Student: The target is a YceI family protein from an Acidimicrobiia bacterium: MSEITRYRLSSEQSTVTIVGETSLHPITVNVTPDGWLEAAIEEGNFVPESPLRGEVEIAVIEFRSGNPLVDRETRRRLNSKRYPTIRGDLTEVVALDGPTATVKGTITFLGREVELEGDISLIDDGASTCHLAGSGQMDVQWWGLEPPTLLVLKMEPVVTVSIDLHFEPVEEL
The starting design is a 64-residue minibinder: SELARRMVDLFNEYVDDTGDNGEDFMRFVRQQLRDLRRNGRDELYEESRAAKREVDRLYRERNR

In silico complex, binder last:
Amino acid sequence: MSEITRYRLSSEQSTVTIVGETSLHPITVNVTPDGWLEAAIEEGNFVPESPLRGEVEIAVIEFRSGNPLVDRETRRRLNSKRYPTIRGDLTEVVALDGPTATVKGTITFLGREVELEGDISLIDDGASTCHLAGSGQMDVQWWGLEPPTLLVLKMEPVVTVSIDLHFEPVEEL
Amino acid sequence: SELARRMVDLFNEYVDDTGDNGEDFMRFVRQQLRDLRRNGRDELYEESRAAKREVDRLYRERNR
Repeated sequence: MSEITRYRLSSEQSTVTIVGETSLHPITVNVTPDGWLEAAIEEGNFVPESPLRGEVEIAVIEFRSGNPLVDRETRRRLNSKRYPTIRGDLTEVVALDGPTATVKGTITFLGREVELEGDISLIDDGASTCHLAGSGQMDVQWWGLEPPTLLVLKMEPVVTVSIDLHFEPVEEL
Repeated sequence: SELARRMVDLFNEYVDDTGDNGEDFMRFVRQQLRDLRRNGRDELYEESRAAKREVDRLYRERNR
């Protein structure tokens, strides 16, 4: 029997990590997300042919690279006053295969929506909570952003985004 | 040099924008110099070190 559960993201336990390669060393940004998920999960697996919906949002002002100069330049170059958030919306389930879902989603950033496809996986969870992980690459130029230069650092346009999301069940609707 | 000019401009912008004393900026530049040396980028290392000397002067003036 499939049962769809609503979940709310536990921001304290969850992280989005963005790694940008440069001419010298990678820059790693961590940020605490917010979001929600609706899914049917049994014994650590997605229920076949069940609906899967969700949304994850991060705030640019919350980006942390370990260096305040880098964080300031990131906020300025991303125009965070006008575009304060990056939001990912799950738009289509392509396939469900046990703990792994192949999905399409839209990332809204800089006033543009870009569709991506990727895998997300349930991690080692026999409890009522939901732990999802995934990673993918994206090209900042898809949103019209030219890869920036910061002094001698030349940024590559492709970044790697990883999600480590902990969702807790909420009251059923 | 062009790098020195850019480094000075960024230093002044950062300090004006944040009200900080410039320590985070100097830490970033020192890390870049270490990375350039580790990667054997000798010409760029020397250019960057020369550019840093101009910013060193501004940093010391601000912290007197």
Where do they meet?

Tutor: The site includes a helical stretch of the target, with Pro68, Leu69, Val70, Arg72 and Glu73, and loops carrying Ser23 to His25, Gly66, Asn67 and the hydrophobic run Leu150, Leu151, Val152 and Leu153. The binder faces it mainly with helices 1 and 2. All the structures and outcomes here come from computation, not measurement.

Student: Is the first candidate, F28N, predicted to bind worse than the start?

Tutor: Yes, worse. Phe28, on binder helix 2, lies against the target's Asn67, Leu69, Val70, Leu150 and Leu151. With asparagine, no reliable bound arrangement emerges, probably because a small polar group cannot cover that greasy patch. The start remains the current lead.

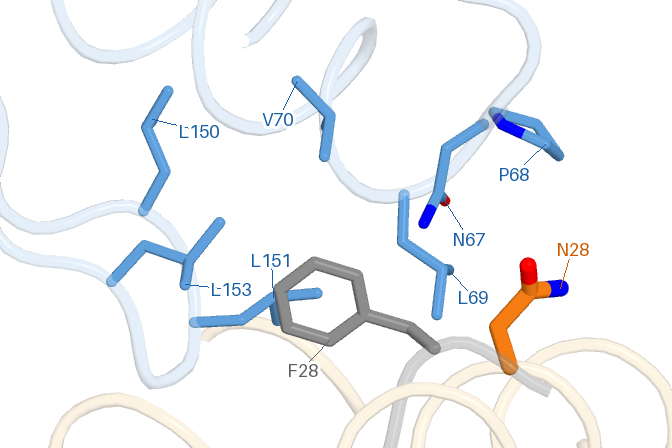
F28N near target Leu69, Val70, Leu150 and Leu151, with the old side chain gray, the new one orange and target residues blue. These views use one predicted model apiece and draw its polar contacts as dashes; the text follows the consensus of the predictions, so the two can differ.

Student: Would D24S with S48T bind more weakly or more strongly?

Tutor: More strongly, by prediction, so both are kept. On helix 2, Ser24 retains the aspartate's contact with target Pro68 and adds a backbone hydrogen bond to Asn67. Position 48, on helix 3, only grazes target Val152 either way. Elsewhere, binder Gln32 gains contact with target Leu24 and a hydrogen bond to the Leu150 backbone, while binder Glu13 loses its backbone hydrogen bond to target Arg72. Neither edit can take sole credit.

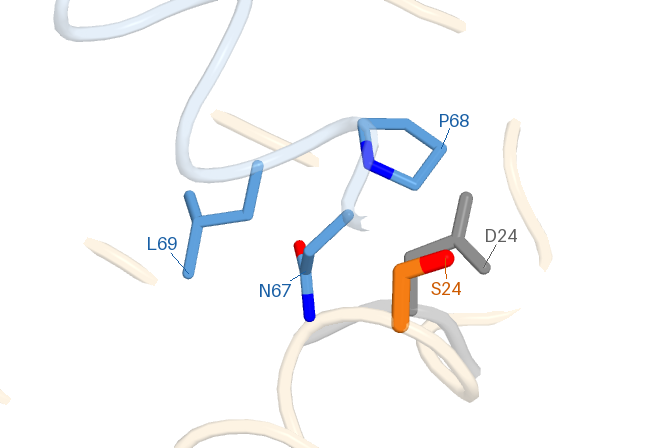
D24S beside target Asn67, Pro68 and Leu69.

Student: Is L3K with Y14L an improvement or a regression?

Tutor: A large predicted regression. On helix 1, Leu3 rests against target Val152, and Tyr14 against target Leu69 and Arg72. The edited binder cannot be placed with confidence. A charge beside valine, the loss of the ring, or both may be responsible.

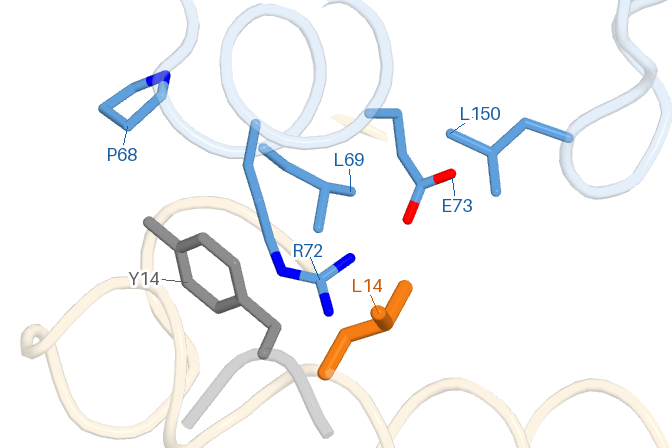
Y14L with target Pro68, Leu69, Arg72 and Glu73.

Student: Is E13F expected to bind worse than the current lead?

Tutor: Yes, far worse. Glu13, on helix 1, only brushes target Arg72 and Arg76, yet phenylalanine leaves no convincing complex. Such light contacts do not explain the loss, though an acid may suit those positive neighbours better than a ring does.

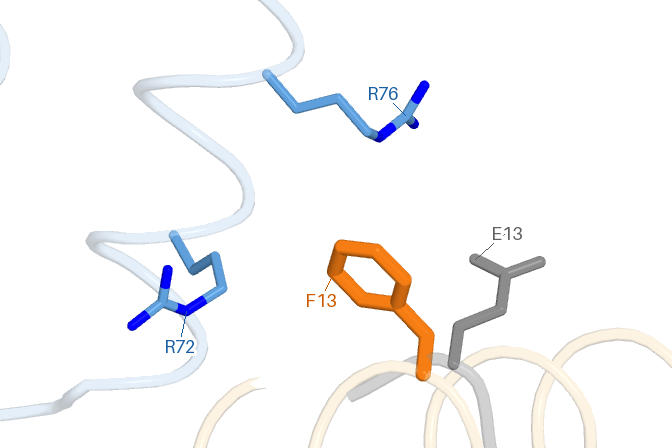
E13F near target Arg72 and Arg76.

Student: Would Y14F weaken binding or strengthen it?

Tutor: Strengthen it, the prediction says, and it joins the current lead. The binder's tyrosine touches target Leu69 and Arg72, whereas phenylalanine settles against Pro68 and Leu69. Removing the hydroxyl plausibly lets the ring sit better on this nonpolar surface.

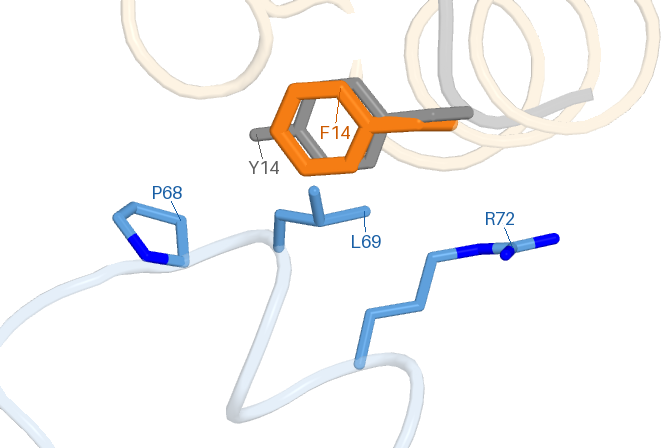
Y14F beside target Pro68, Leu69 and Arg72.

Student: Is N39L with L44I a step forward or back?

Tutor: Forward in predicted binding, and both carry over. On helix 2, Asn39 hardly reaches target Ser23 and Leu24, but Leu39 lies against Leu24, a natural hydrophobic pairing. Binder Arg38 also gains a hydrogen bond to that leucine's backbone. On helix 3, Ile44 meets target Val152 just as leucine does. The new contacts cluster near position 39, but the two edits' contributions cannot be separated.

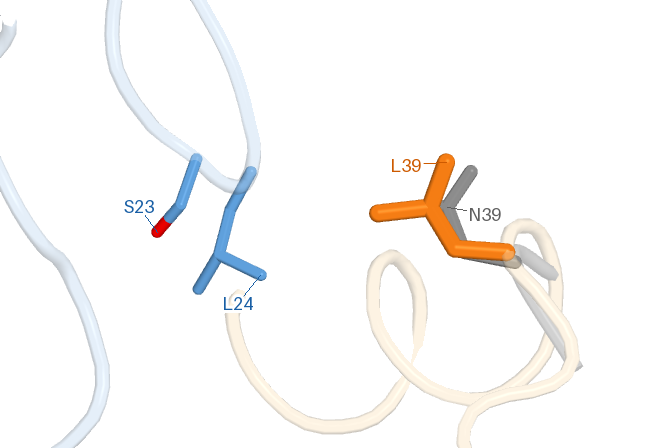
N39L next to target Ser23 and Leu24.

Student: Is L10I with F28W predicted to bind worse?

Tutor: Yes, much worse. On helix 1, Ile10 keeps target Leu151 and adds Leu150. Binder Trp28 retains the phenylalanine's contacts with target Leu69, Val70, Leu150 and Leu153, but trades Leu151 for His25. The contacts offer no clear explanation. The larger ring may fit awkwardly, or the beta-branched isoleucine may strain its helix.

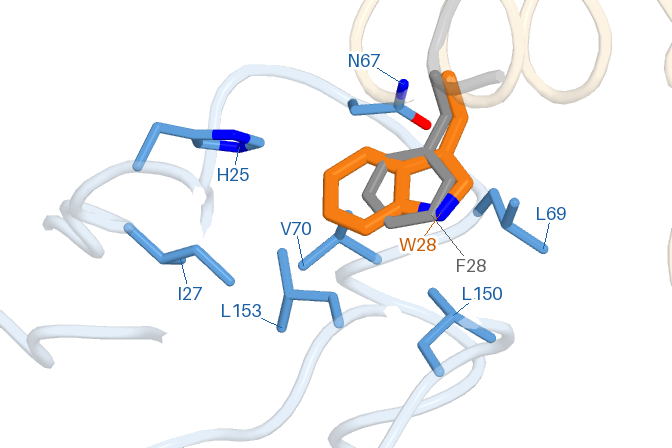
F28W among target His25, Leu69, Val70, Leu150 and Leu153.

Student: Would R6H with F14Q be weaker or stronger than the current lead?

Tutor: Far weaker, as modelled. Arg6, on helix 1, skims target Leu151, while histidine finds no lasting partner. Binder Phe14 now touches target Pro68, Leu69 and Arg72, and glutamine lets go of Pro68. Losing the ring is a plausible cause, although the histidine could contribute.

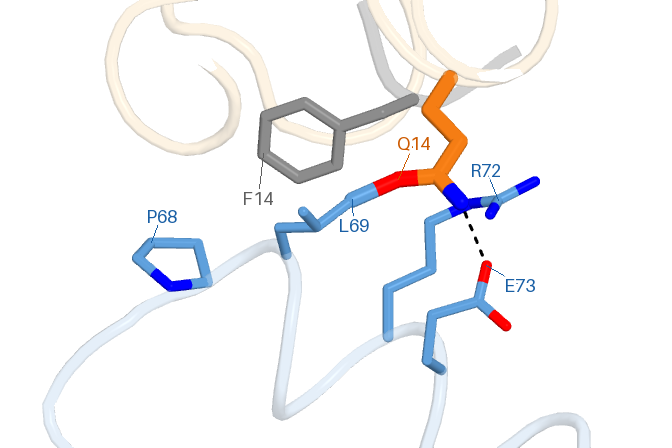
F14Q with target Pro68, Leu69, Arg72 and Glu73.

Student: In terms of binding, is Q32M an improvement or a regression?

Tutor: A computed improvement, so it enters the current lead. Gln32, on helix 2, touches target Leu24 and Val152 and hydrogen-bonds to the Leu150 backbone. Methionine gives up that bond and lies against Leu24 and Leu151, while binder Phe28 loses its own contact with Leu151. A flexible nonpolar chain among these leucines seems worth more than the hydrogen bond.

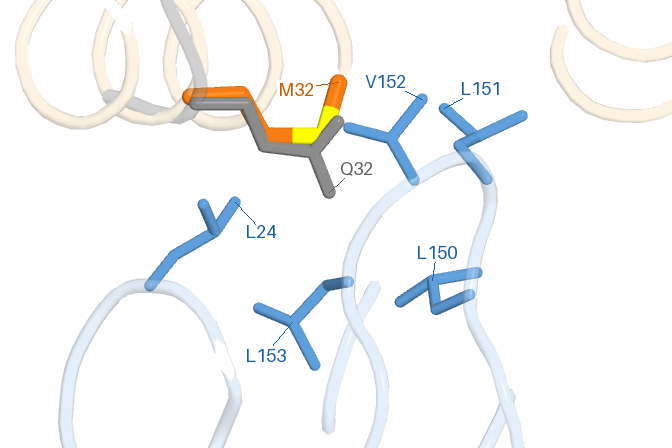
Q32M with target Leu24 and Leu150 through Leu153.

Student: Should we expect F14V with F28I to bind worse?

Tutor: Yes, the prediction is far worse. The binder's two rings share target Leu69, with Phe14 also covering Pro68 and Arg72, and Phe28 covering Val70, Leu150 and Leu153. With both replaced, no dependable binding position appears. Valine and isoleucine are still hydrophobic, which suggests that size and shape matter too.

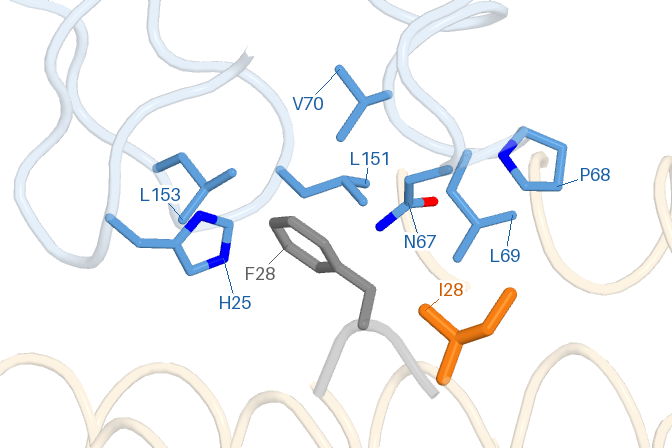
F28I near target Leu69, Val70, Leu151 and Leu153.

Student: Would R6A bind more weakly or more strongly?

Tutor: Probably neither, as the predictions are roughly equal. Both side chains make only glancing contact with target Leu151, so the long, charged one appears to add little. The current lead keeps Arg6.

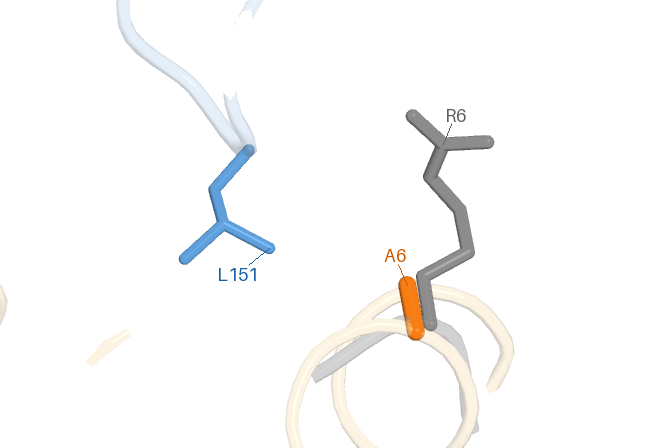
R6A near target Leu151.

Student: Is L36R a gain or a loss?

Tutor: A large loss in predicted binding. Position 36, on helix 2, touches target Leu24 with either side chain. However, binder Arg38 loses its hydrogen bond to the Leu24 backbone, and binder Leu39 loses its contact there too. A long charged residue seems to disturb the cluster around that leucine.

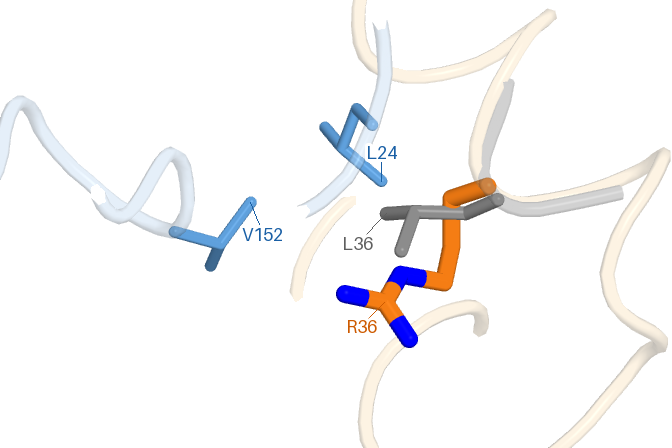
L36R beside target Leu24 and Val152.

Student: Is D9A predicted to bind worse?

Tutor: No, about equally. Neither aspartate nor alanine at this helix 1 position holds a steady contact with the target, which probably explains the indifference. Asp9 stays.

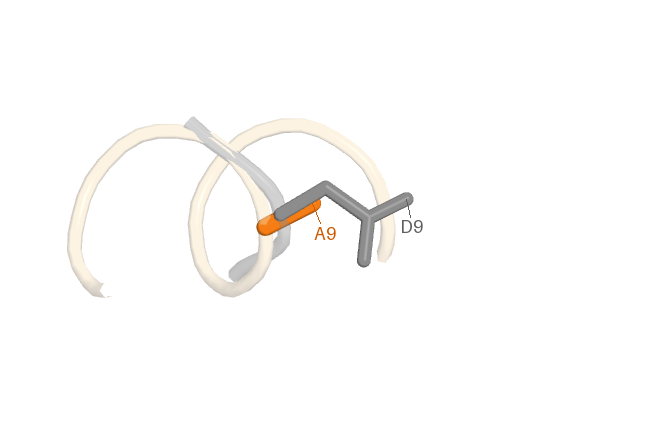
D9A, with no target residue close enough to draw.

Student: Would F14H with D17P come out weaker or stronger?

Tutor: Much weaker, by prediction. Binder His14 keeps target Leu69, touches and hydrogen-bonds to Glu73, and makes a backbone hydrogen bond to Arg72, but loses the ring's packing against Pro68 and Arg72. Further along helix 1, Asp17 lies against target Arg72 and forms a salt bridge with it, while proline has no lasting contact. Binder Glu13 also loses the salt bridge it makes to Arg72 in the current lead, though binder Leu10 gains target Leu150. Lost charge pairing, poorer packing and proline's tendency to break helices could all contribute.

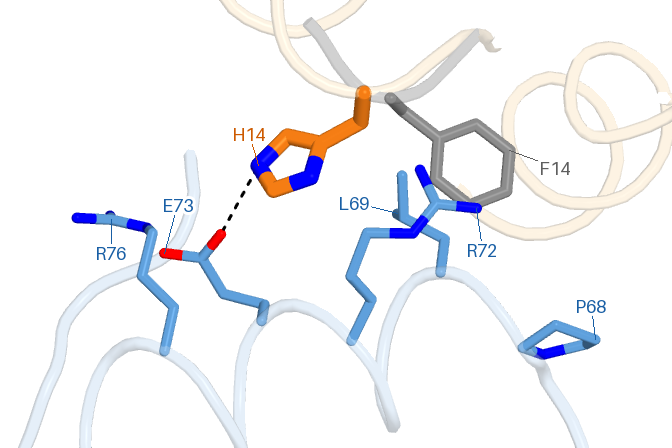
F14H with target Pro68, Leu69, Arg72 and Glu73.

Student: Is N12R an improvement or a regression?

Tutor: Neither; it is predicted to perform on par. Position 12, on helix 1, has no consistent target partner before or after, so the new charge apparently has little to act on. The current lead is unchanged.

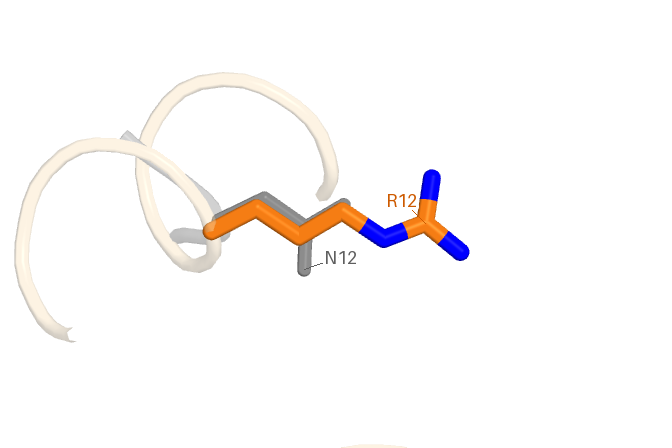
N12R, with no target residue within drawing range.

Student: Is E13D with F28N expected to bind worse?

Tutor: Yes, far worse. Binder Asp13 preserves the salt bridge to target Arg72 and adds a backbone hydrogen bond to it. Binder Asn28 hydrogen-bonds to target Asn67 and keeps Leu69, but abandons Val70, Leu150 and Leu153. Binder Ser24 also loses its bond to Asn67, and binder Asp35 its packing against target His25. Since F28N alone hurts the starting design, it is the likelier cause, though E13D may add to it.

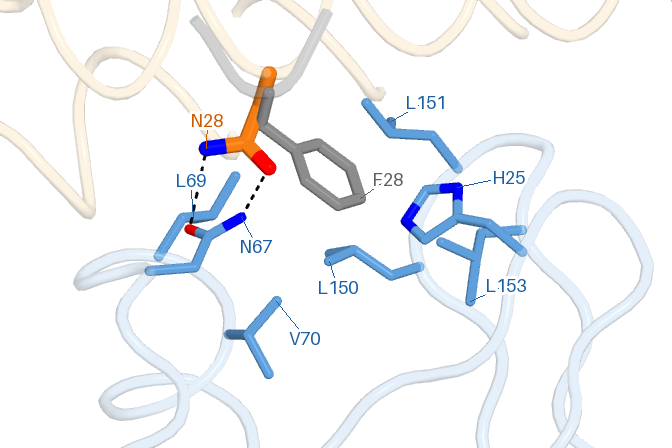
F28N among target Asn67, Leu69, Val70, Leu150 and Leu153.

Student: Would F14L with M32Q weaken binding or strengthen it?

Tutor: Weaken it greatly, as modelled. Binder Leu14 reaches only target Leu69, losing Pro68 and Arg72. Binder Gln32 keeps target Leu24 and swaps Leu151 for Val152 and the Leu150 backbone bond, while binder Phe25 and Phe28 pick up Leu151. This undoes a favorable edit and removes a ring, so both changes may cost something.

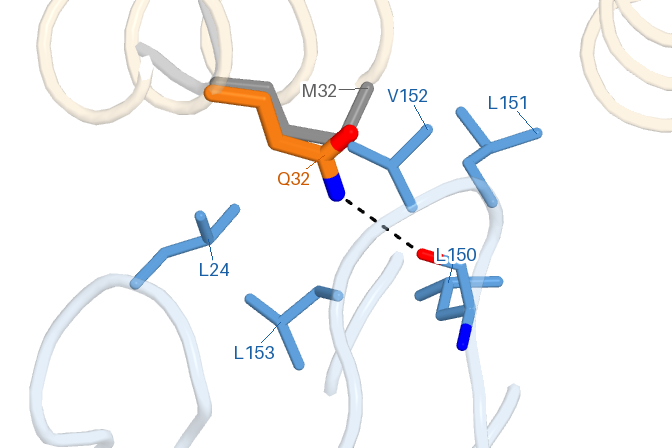
M32Q with target Leu24 and Leu150 through Leu153.

Student: Is F14Q with T18D a step forward or back?

Tutor: A long step back in predicted binding. Of the ring's target partners, Gln14 keeps only Leu69. On helix 1, Thr18 grazes target Arg72, and aspartate grazes Pro68 as well. Binder Leu10 gains target Glu73 and binder Phe28 gains target Leu151, but binder Glu13 now sits near the like charge of Glu73. Lost packing and repulsion are both plausible causes, and neither edit is isolated.

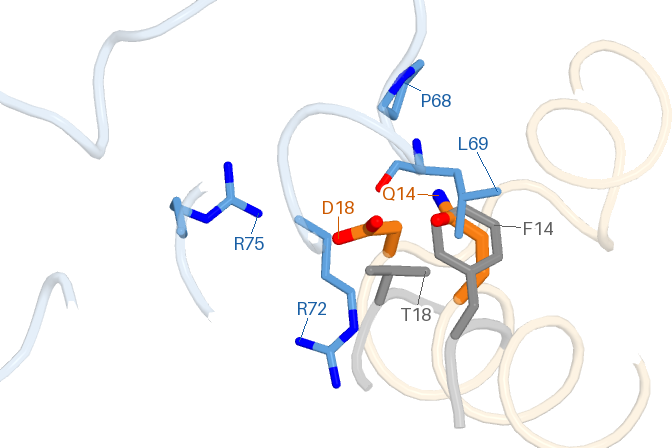
F14Q and T18D near target Pro68, Leu69, Arg72 and Arg75.

Student: Is F28M predicted to bind worse?

Tutor: Yes, worse. Binder Met28 holds target Leu69 and Val70 but loses Leu150 and Leu153, although binder Met32 picks up Leu150. The slimmer chain seems less able than the ring to span the target's helix and loop, so Phe28 stays.

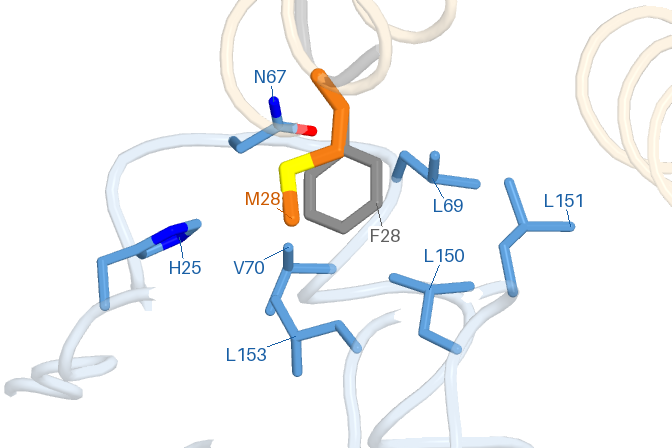
F28M among target Leu69, Val70, Leu150 and Leu153.

Student: Which design is best overall?

Tutor: The one carrying D24S, S48T, Y14F, N39L, L44I and Q32M. It is predicted to bind far better than the start, with a confidently modelled interface.
Its sequence is: SELARRMVDLFNEFVDDTGDNGESFMRFVRQMLRDLRRLGRDEIYEETRAAKREVDRLYRERNR

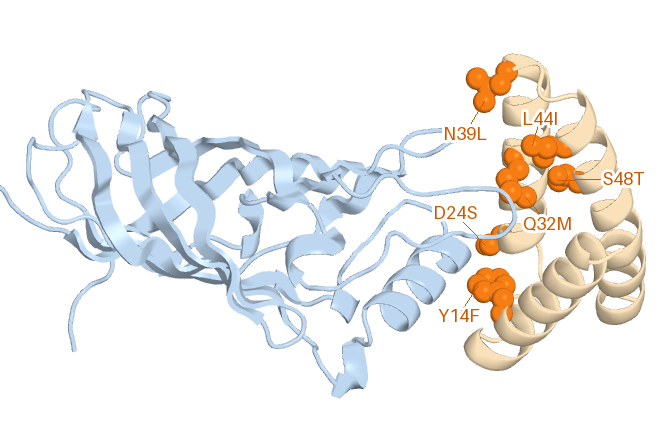
The whole final complex, with the target pale blue, the binder pale orange and side chains that differ from the start as orange spheres.

Student: So what does this target want from a binder?

Tutor: The predictions favor a hydrophobic face with polar contacts at its edges. Binder Phe14 covers target Pro68, Leu69 and Arg72, while binder Phe28 bridges Leu69 and Val70 to Leu150 and Leu153. In single edits, phenylalanine beats tyrosine at 14, and asparagine and methionine at 28. Other replacements at either position fare badly, though always alongside another edit.

Around target Leu24, the predictions favor nonpolar chains, namely binder Met32, Leu36 and probably Leu39. The binder's Leu3 and Ile44 cover target Val152, its Met7 and Leu10 meet Leu151, and its Phe25 meets Leu69. At the edges, the binder's acidic Glu13 and Asp17 pair with target Arg72, and its Ser24, Asp35 and Arg38 hydrogen-bond to target Asn67, His25 and the Leu24 backbone, respectively.

The predictions argue against arginine at binder position 36, phenylalanine at 13, and trading hydrophobic coverage for a hydrogen bond. Lysine at 3 and proline at 17 are suspect too, although neither appears alone. Alanine at 6 or 9 and arginine at 12 make little computed difference, so those positions look like the freest to vary.